# Antibody mutations at the interface with a Cytophagales response regulator

The target was the Cytophagales response regulator containing CheY-like receiver, AAA-type ATPase, and DNA-binding domains.

Target sequence: MNSFHSIILVDDDPINNLINRRLITRLNISPIVEEFLEAEKAIEKLRRLDKSLNTLIFLDINMPVMNGWDFLNHYILEFSERNDKIVVLSSSIDFQDRQRASEYKCVFGFIEKPLTPEKIKSIL

Starting antibody Fv, numbered sequentially along each chain: VH: QVQLVQSGAEVKKPGASVKVSCKASGYTIRRHDMNWMRQAPGQGLEWMGWIFVLAGSTKYADKFQGRVTFTLDTSISTAYMELSRLRSDDTAVYYCARISAGTGALDYWGQGTLVTVSS VL: DVVMTQSPLSLPVTLGQPASISCRSSQSLLRSDGNNYLHWYLQKPGQSPQLLIYKGSNRASGVPDRFSGSGSGTDFTLKISRVEAEDVGVYYCMQNLDESTTFGQGTKLEIK

Predicted complex (target, then binder):
């Protein structure tokens, strides 16, 4: 039910990635956790990953250059054959951004930072 | 086709609780805001709040905070609204309605559930 | 809270004539995406409300083109170019820009 090949953390703040890695590791959702500081690097990873291997992606919406919305638009164009689940992270809840996230079928959840075990469990 | 079907009318005494169900079909219930409204006889629409499983969050209108609880059972595609400590001015038709991602509006409504609170 | 004020609250109209309903919000409903988060609903006698206009000016599916919405920011108008018998009911504006939703008081349209 909550079994994934790997967990991918995409956030331009390395401190957020470190904190979230520790949290997610304690939840024991997957043996593999990978961090990316740039959305484009996460995309490069997905290109190399066998499309039958699903991931859970925690995606910060507010990133420079390629933001989380740009990532989502790219994902639906290039990775339509993958079955990854994407959880969007935002430093504040904008009501309409939450509704916008629901337009992406690959989006499985929308969470206001900081991540907590309770927040992750409420959407999984 | 999208459809919201609510539970039947209820008669309650003051101080009791009521739980109204809203069964969804034709879409994935967890992906859309589910809103609850009520309408007292001869009165306008009053928003009570929403539950949104995609965001793991719930919002209650201030007037109902502490008396209302929204839950959702995704396995049977059913949303619930429970209102406690009922009083006579809680007599109303209660509606569920979903937000459409495309319109941002309440595009499909349940048929309404009359709750009558009388001693 | 955002206050939504409709006028008139009662609107008797001669069949075939135009009708206009005003909705005013206490705060701008225009978001940075260029959309106004203001919607119009009709509640026909004995029925649930139904969506007429979303995001200020867009007709919902199946809504006749005699219905139109206009306005931006704080001032919005619903127009019916020629009122038909089936248009009788109570019209509500609604805002949902932020987490809280607010309805106007309603405008009861009747054929006189």
């Amino acid at each position: 039910m909550n079994s994934f090949h790997s967990i991918i953390l995409v956030d331009d703040d390395p401190i957020n990635n470190l904190i979230n890695r520790r949290l997610i590791t304690r939840l024991n959702i997957s043996p593999i956790v990978e961090e990316f500081l740039e959305a484009e690097k996460a995309i490069e990873k997905l290109r190399r990953l066998d499309k039958s291997l699903n991931t859970l992606i925690f995606l910060d919406i507010n990133m420079p250059v390629m933001n989380g919305w740009d990532f989502l638009n790219h994902y639906i164009l290039e990775f339509s054959e993958r079955n990854d689940k994407i959880v969007v992270l935002s430093s504040s809840i904008d009501f309409q951004d939450r509704q916008r996230a629901s337009e992406y079928k690959c989006v499985f959840g929308f969470i206001e930072k900081p991540l907590t075990p309770e927040k992750i469990k409420s959407i999984l | 086709q999208v459809q919201l079907v609510q539970s039947g009318a209820e008669v309650k005494k003051p101080g009791a609780s009521v739980k109204v169900s809203c069964k969804a079909s034709g879409y994935t219930i967890r992906r859309h805001d589910m809103n609850w409204m009520r309408q007292a006889p001869g009165q306008g629409l009053e928003w009570m709040g929403w539950i949104f499983v995609l965001a793991g969050s719930t919002k209650y209108a201030d007037k109902f905070q502490g008396r209302v609880t929204f839950t959702l059972d995704t396995s049977i595609s059913t949303a619930y609204m429970e209102l406690s400590r009922l009083r006579s001015d809680d007599t109303a038709v209660y509606y569920c309605a979903r937000i459409s991602a495309g319109t941002g509006a309440l595009d499909y409504w349940g048929q309404g559930t009359l709750v009558t609170v009388s001693s | 809270d955002v206050v939504m004020t409709q006028s008139p609250l009662s609107l008797p109209v001669t069949l075939g004539q135009p009708a206009s309903i005003s909705c005013r919000s206490s705060q701008s409903l225009l978001r940075s995406d260029g959309n106004n988060y203001l919607h119009w609903y009709l509640q026909k006698p004995g029925q649930s409300p139904q969506l007429l206009i979303y995001k200020g000016s867009n007709r919902a599916s199946g809504v006749p083109d005699r219905f139109s919405g206009s306005g931006s920011g704080t001032d919005f108008t619903l127009k019916i170019s020629r009122v038909e018998a089936e248009d009788v009911g109570v019209y509500y504006c609604m805002q949902n820009l932020d987490e809280s939703t607010t309805f106007g008081q309603g405008t009861k349209l009747e054929i006189k």

All structures and effects on binding described here came from computational prediction, not from laboratory measurement.

## CDR-L1 and the CDR-H2 tip

The first candidate carried light-chain R31T, replacing an arginine that formed salt bridges with target Asp94 and Asp97 and lay against Gln96. The predicted result was much poorer binding than that of the starting design, which remained the template. The antibody could not be placed reliably, so new contacts were unknown, but threonine was possibly too short to reach this acidic patch.

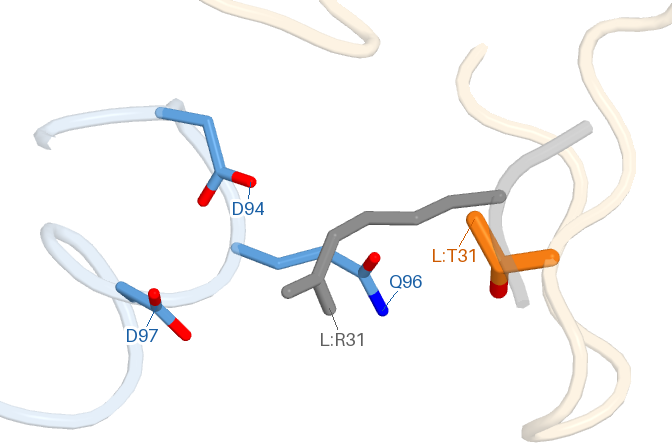
Light-chain R31T, with the old side chain in gray, the new one in orange, and target Asp94, Gln96 and Asp97 in blue. The close-ups each come from a single predicted structure, whose polar contacts are dashed; the description keeps to bonds found in a majority of the models.

Heavy-chain L54F changed a leucine that contacted target Ser102, Phe108 and Gly109 and shared a backbone hydrogen bond with Phe110. Predicted binding went up, and this candidate became the template. Phenylalanine kept those interactions and added packing against target Ala101, Val107 and Phe110, although heavy-chain Arg31 lost contact with target Lys105. The larger ring probably filled this mostly nonpolar site more completely.

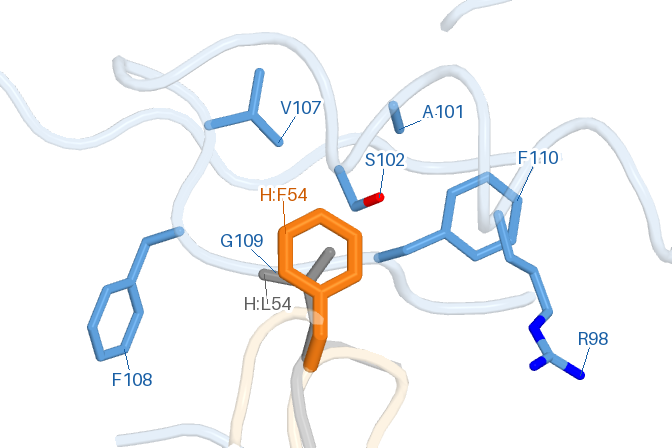
Heavy-chain L54F with target Ala101, Ser102 and Val107 through Phe110.

Heavy-chain V53K and G102S came together. The valine had grazed target Ser122 and Ile123, and the CDR-H3 glycine had grazed target Glu103. The pair boosted predicted affinity and was carried forward into the template. Heavy-chain Lys53 hydrogen-bonded to the backbones of target Ser122 and Leu124 and rested against Leu124, while the new serine remained peripheral. Lysine's reach to the target's C-terminus seemed the likelier cause, but neither mutation was tested alone.

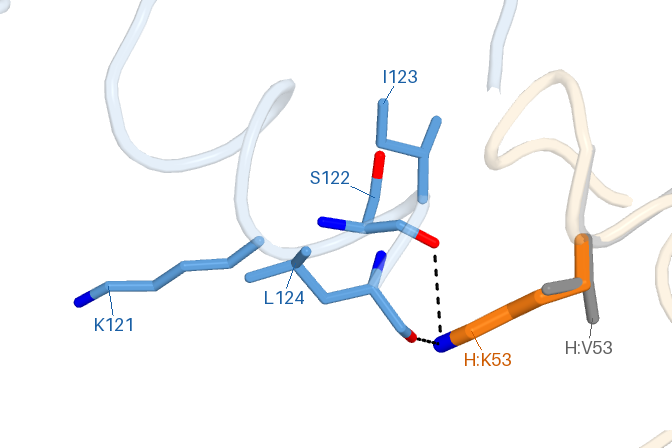
Heavy-chain V53K with target Lys121 through Leu124.

## CDR-H1 and CDR-H2

Heavy-chain R30Y and G56Y replaced an arginine that hydrogen-bonded to the backbones of target Phe108 and Ile123, and a glycine that skirted target Ser122 and Ile123. Our calculations indicated that the pair strongly disfavored complex formation relative to the template. Heavy-chain Tyr30 only brushed target Phe108, heavy-chain Tyr56 pressed against target Lys119 and Ser122, and heavy-chain Lys53 lost its hold on the C-terminus. Lost hydrogen bonds and added bulk could each have contributed.

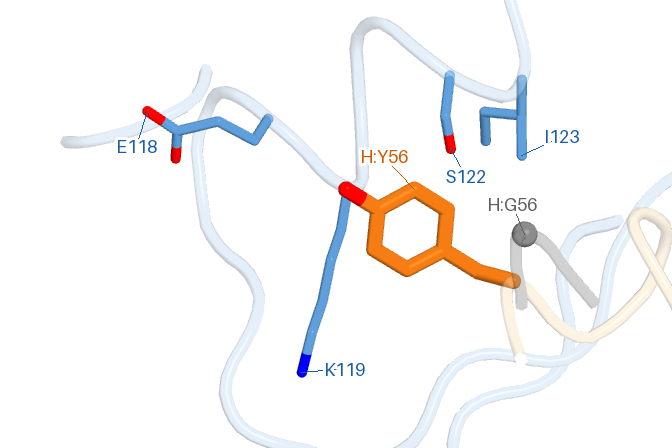
Heavy-chain G56Y with target Glu118, Lys119, Ser122 and Ile123.

Heavy-chain R31N was considered together with heavy-chain F54T. The arginine had hydrogen-bonded to the target backbone at Ser102, Tyr104 and Val107, and the phenylalanine had filled the site beside target Phe110. Relative to the template, predicted affinity was greatly lowered. No dependable binding arrangement emerged. Shortening both side chains plausibly removed two anchors, though their contributions could not be separated.

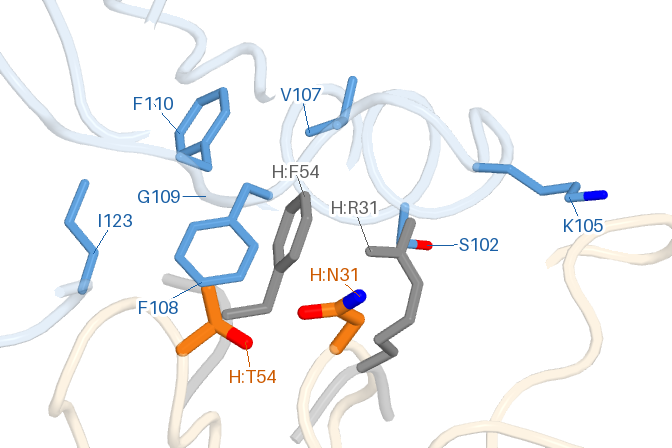
Heavy-chain F54T and R31N with target Ser102, Lys105 and Val107 through Phe110.

## Around target Arg98

Heavy-chain F52Y and S57E altered a phenylalanine lying against target Arg98 and Gln99 and a serine at the fringe of Arg98. Against the template, modelled binding was much weaker. The glutamate formed a salt bridge with target Arg98, while the tyrosine contacted Arg98 but not Gln99. Heavy-chain Trp50, Lys53 and Ala101 also lost packing, suggesting a wider shift of the interface.

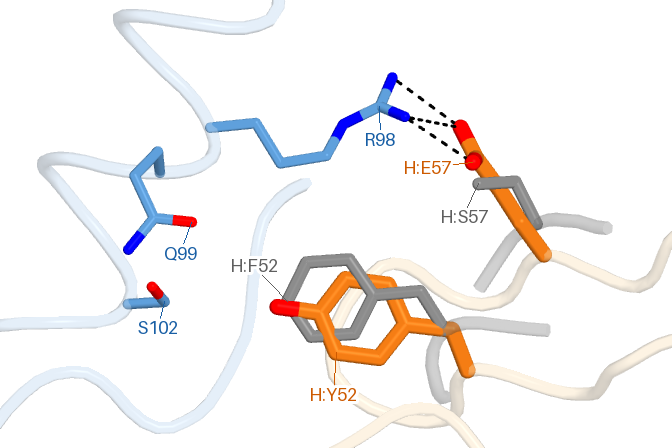
Heavy-chain F52Y and S57E with target Arg98, Gln99 and Ser102.

Heavy-chain S57E alone replaced the same marginal serine. On balance, predicted binding was essentially unaffected, and the template was kept. The salt bridge with target Arg98 formed again, but the glutamate approached the like-charged target Glu112, and heavy-chain Trp50 lost its contact with target Arg98. These effects may have cancelled. The comparison implicated F52Y in the preceding loss.

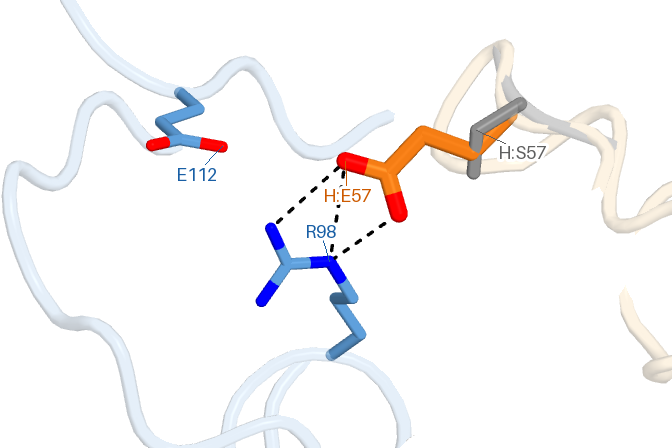
Heavy-chain S57E with target Arg98 and Glu112.

Heavy-chain F52M exchanged the ring contacting target Arg98 and Gln99 for a flexible side chain. The mutation severely compromised predicted affinity. Methionine retained only the Arg98 contact, heavy-chain Lys53 stopped packing against target Leu124, and heavy-chain Ile99 replaced light-chain Glu99 against target Phe95. A rigid, flat ring was probably needed to seat this region.

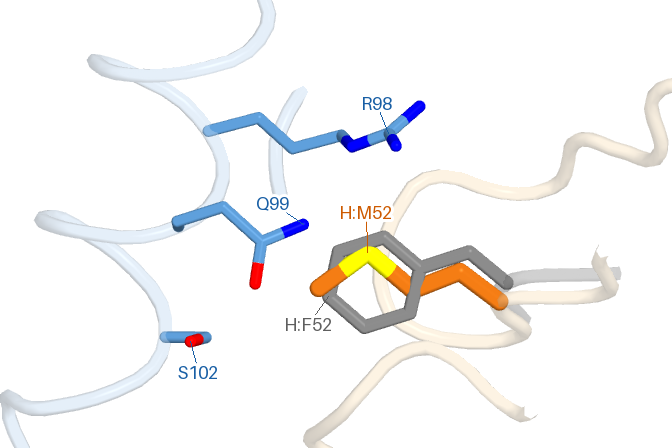
Heavy-chain F52M with target Arg98, Gln99 and Ser102.

## CDR-H3 and the light-chain loops

Heavy-chain I99T changed an isoleucine in glancing contact with target Gln99. Calculations indicated that it was roughly neutral toward complex formation, and it was not adopted. Threonine stayed equally peripheral, which probably explained the tolerance. Heavy-chain Ala55 gained contact with target Phe110, while heavy-chain Phe52 lost contact with target Gln99.

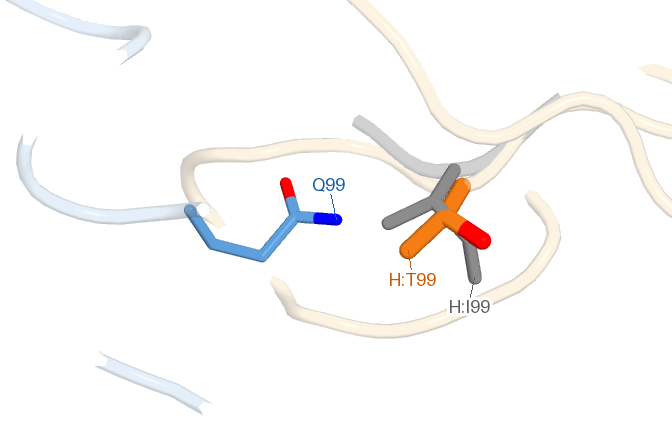
Heavy-chain I99T with target Gln99.

Heavy-chain I99T was then paired with light-chain R31Y, replacing the arginine that bridged target Asp94 and Asp97. Predicted affinity was neither appreciably raised nor lowered, so the template stood. Tyrosine hydrogen-bonded to target Asp94 and lay against Asp94 and Gln96, while the threonine remained marginal. Set beside light-chain R31T, this suggested that reach and hydrogen bonding mattered more here than positive charge.

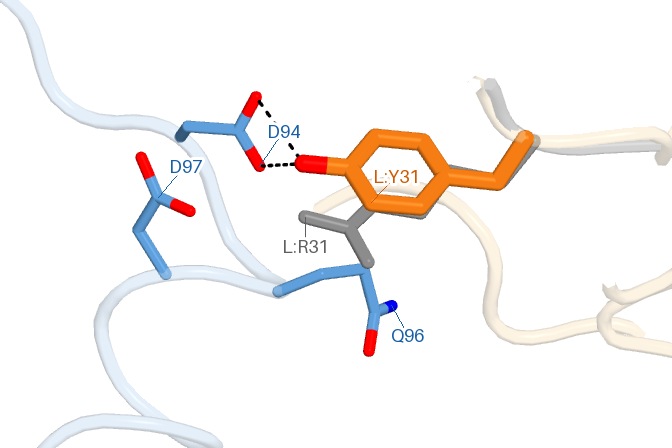
Light-chain R31Y with target Asp94, Gln96 and Asp97.

Heavy-chain S100G removed a side chain with no persistent target contact. Modelled binding was about equivalent to that of the template, which was retained. Glycine just reached target Gln99, and heavy-chain Phe52 lost its packing there. The serine apparently contributed little.

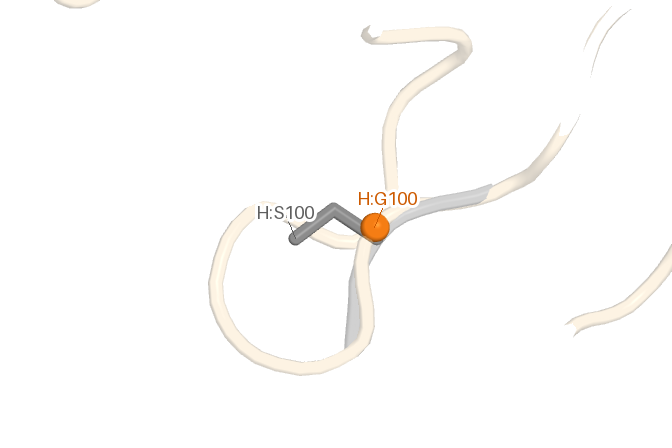
Heavy-chain S100G, with no target residue near enough to be drawn.

Light-chain D98G replaced an aspartate that brushed target Phe95. Overall, predicted binding was little changed, and the mutation was not kept. Glycine made similarly slight contact, consistent with a position at the rim of the interface.

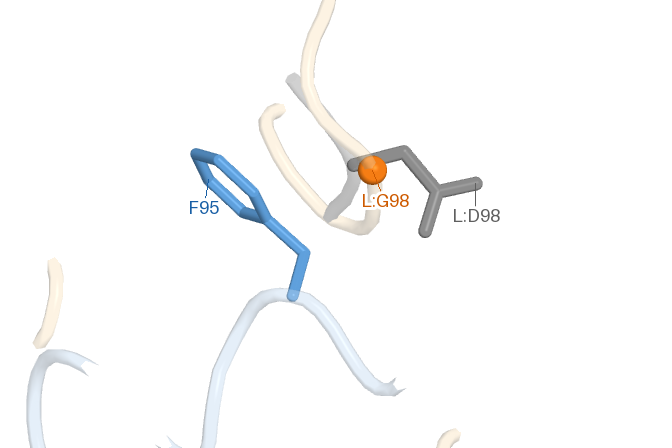
Light-chain D98G with target Phe95.

## The CDR-H2 contact surface and its surroundings

Heavy-chain F54Y added a hydroxyl to the ring nestled among target Ala101, Ser102 and Val107 through Phe110. Predicted binding went sharply down from the template. The complex was too uncertain for contacts to be assigned. The site may have lacked room or a hydrogen-bonding partner for a buried hydroxyl.

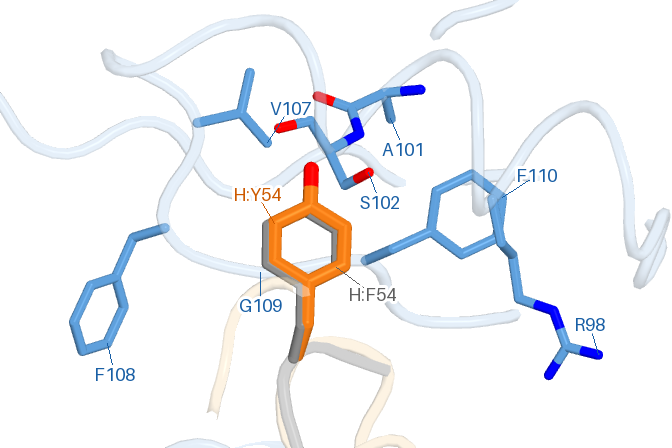
Heavy-chain F54Y with target Ala101, Ser102 and Val107 through Phe110.

Heavy-chain D33E lengthened a CDR-H1 aspartate that, in the template, only skimmed target Arg98 and Gln99. The mutation greatly compromised predicted affinity. Glutamate found no stable partner, heavy-chain Trp50 lost target Phe95 and Arg98, and heavy-chain Phe52 lost target Gln99, although heavy-chain Lys53 gained target Ile123. The longer acid probably disturbed the neighboring aromatic contacts.

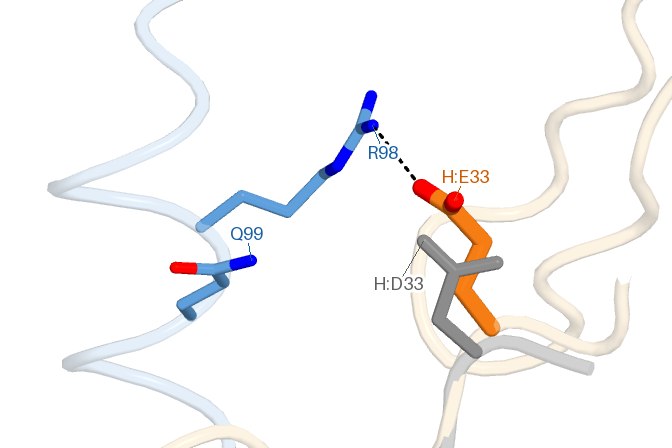
Heavy-chain D33E with target Arg98 and Gln99.

Heavy-chain D33A shortened the same lightly engaged aspartate. Our calculations indicated a roughly neutral effect on complex formation, leaving the template in place. Alanine made no lasting contact, and target Arg98 exchanged its packing with heavy-chain Trp50 for a salt bridge with light-chain Glu99. Small size thus appeared more important than charge at this position.

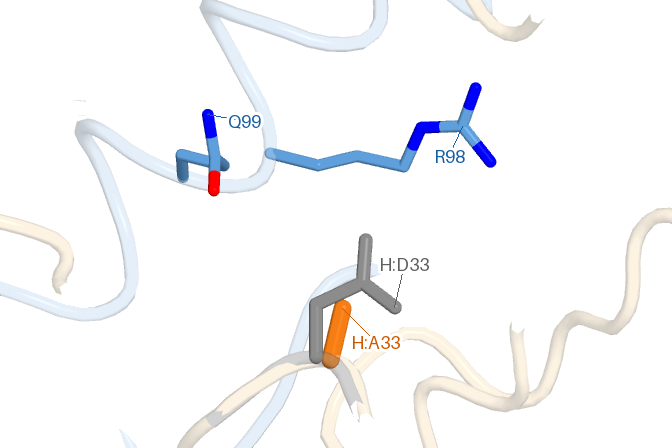
Heavy-chain D33A with target Arg98 and Gln99.

Heavy-chain F52Y was considered with light-chain Y37W. The phenylalanine had contacted target Arg98 and Gln99, and the light-chain tyrosine had contacted target Gln96. Relative to the template, computed affinity was markedly lowered. Heavy-chain Tyr52 kept only target Arg98, and light-chain Trp37 was disengaged. Heavy-chain Trp50 lost its contacts, and heavy-chain Lys53 shifted its packing from target Leu124 to Ile123. Either enlarged side chain could have been responsible.

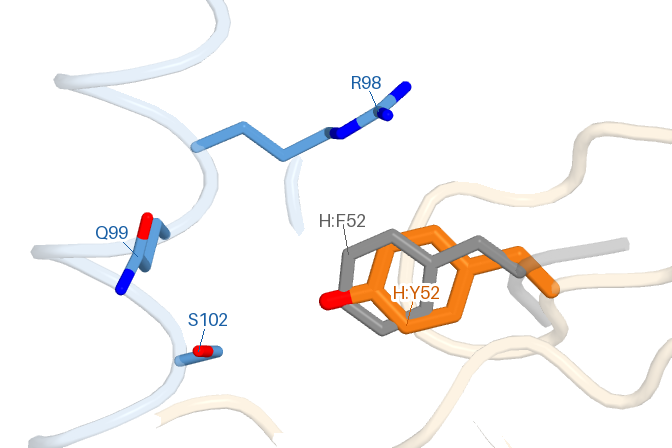
Heavy-chain F52Y with target Arg98, Gln99 and Ser102.

Heavy-chain G56I placed a branched side chain where glycine had skirted target Ser122 and Ile123. Against the template, modelled binding was far weaker. Isoleucine contacted target Ile111, Lys119, Ser122 and Ile123, but heavy-chain Arg30 and Lys53 lost their hydrogen bonds to target Ile123 and Leu124, respectively. As in the candidate containing G56Y, added bulk seemed to gain packing at the expense of the C-terminal hydrogen bonds.

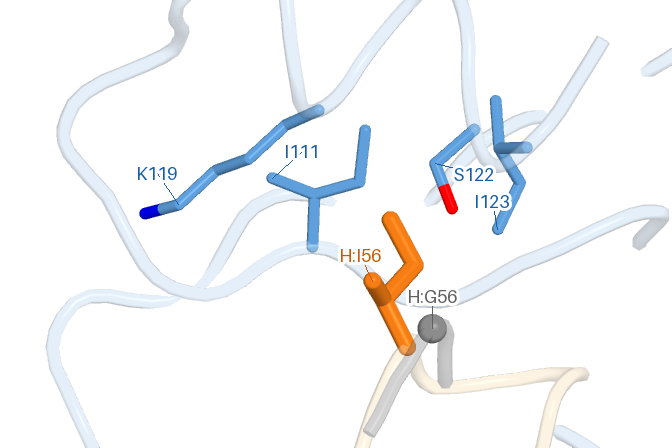
Heavy-chain G56I with target Ile111, Lys119, Ser122 and Ile123.

## The whole interface

The best design carried heavy-chain L54F, V53K and G102S. It was predicted to bind far better than the starting design, with moderate confidence in the modelled interface.

Final sequence: VH: QVQLVQSGAEVKKPGASVKVSCKASGYTIRRHDMNWMRQAPGQGLEWMGWIFKFAGSTKYADKFQGRVTFTLDTSISTAYMELSRLRSDDTAVYYCARISASTGALDYWGQGTLVTVSS VL: DVVMTQSPLSLPVTLGQPASISCRSSQSLLRSDGNNYLHWYLQKPGQSPQLLIYKGSNRASGVPDRFSGSGSGTDFTLKISRVEAEDVGVYYCMQNLDESTTFGQGTKLEIK

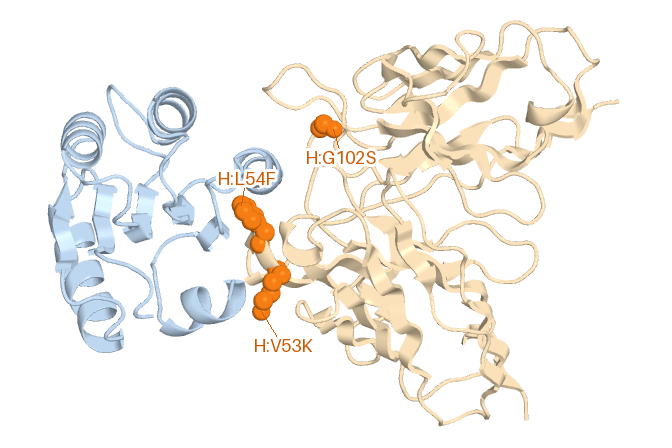
The final complex, with the target in pale blue, the antibody in pale orange and side chains differing from the start as orange spheres.

The predictions favored a nonpolar aromatic center: heavy-chain Phe54 against target Ala101, Ser102 and Val107 through Phe110, with heavy-chain Trp50 and Phe52 along target Phe95, Arg98 and Gln99. Around it, they favored long hydrogen-bond donors reaching the target backbone, namely heavy-chain Arg30, Arg31 and Lys53, although none was varied alone. Light-chain position 31 suited a large side chain able to bond to target Asp94, either arginine or, in the one combination tested, tyrosine.

The predictions argued against tyrosine at heavy-chain position 54, methionine and probably tyrosine at 52, bulk at 56 and glutamate at 33, and against threonine at light-chain position 31. Heavy-chain positions 57, 99 and 100 and light-chain position 98 tolerated the mutations tried without benefit. Extra packing or a new salt bridge brought no predicted gain when it displaced the aromatic contacts or the hydrogen bonds to the target backbone.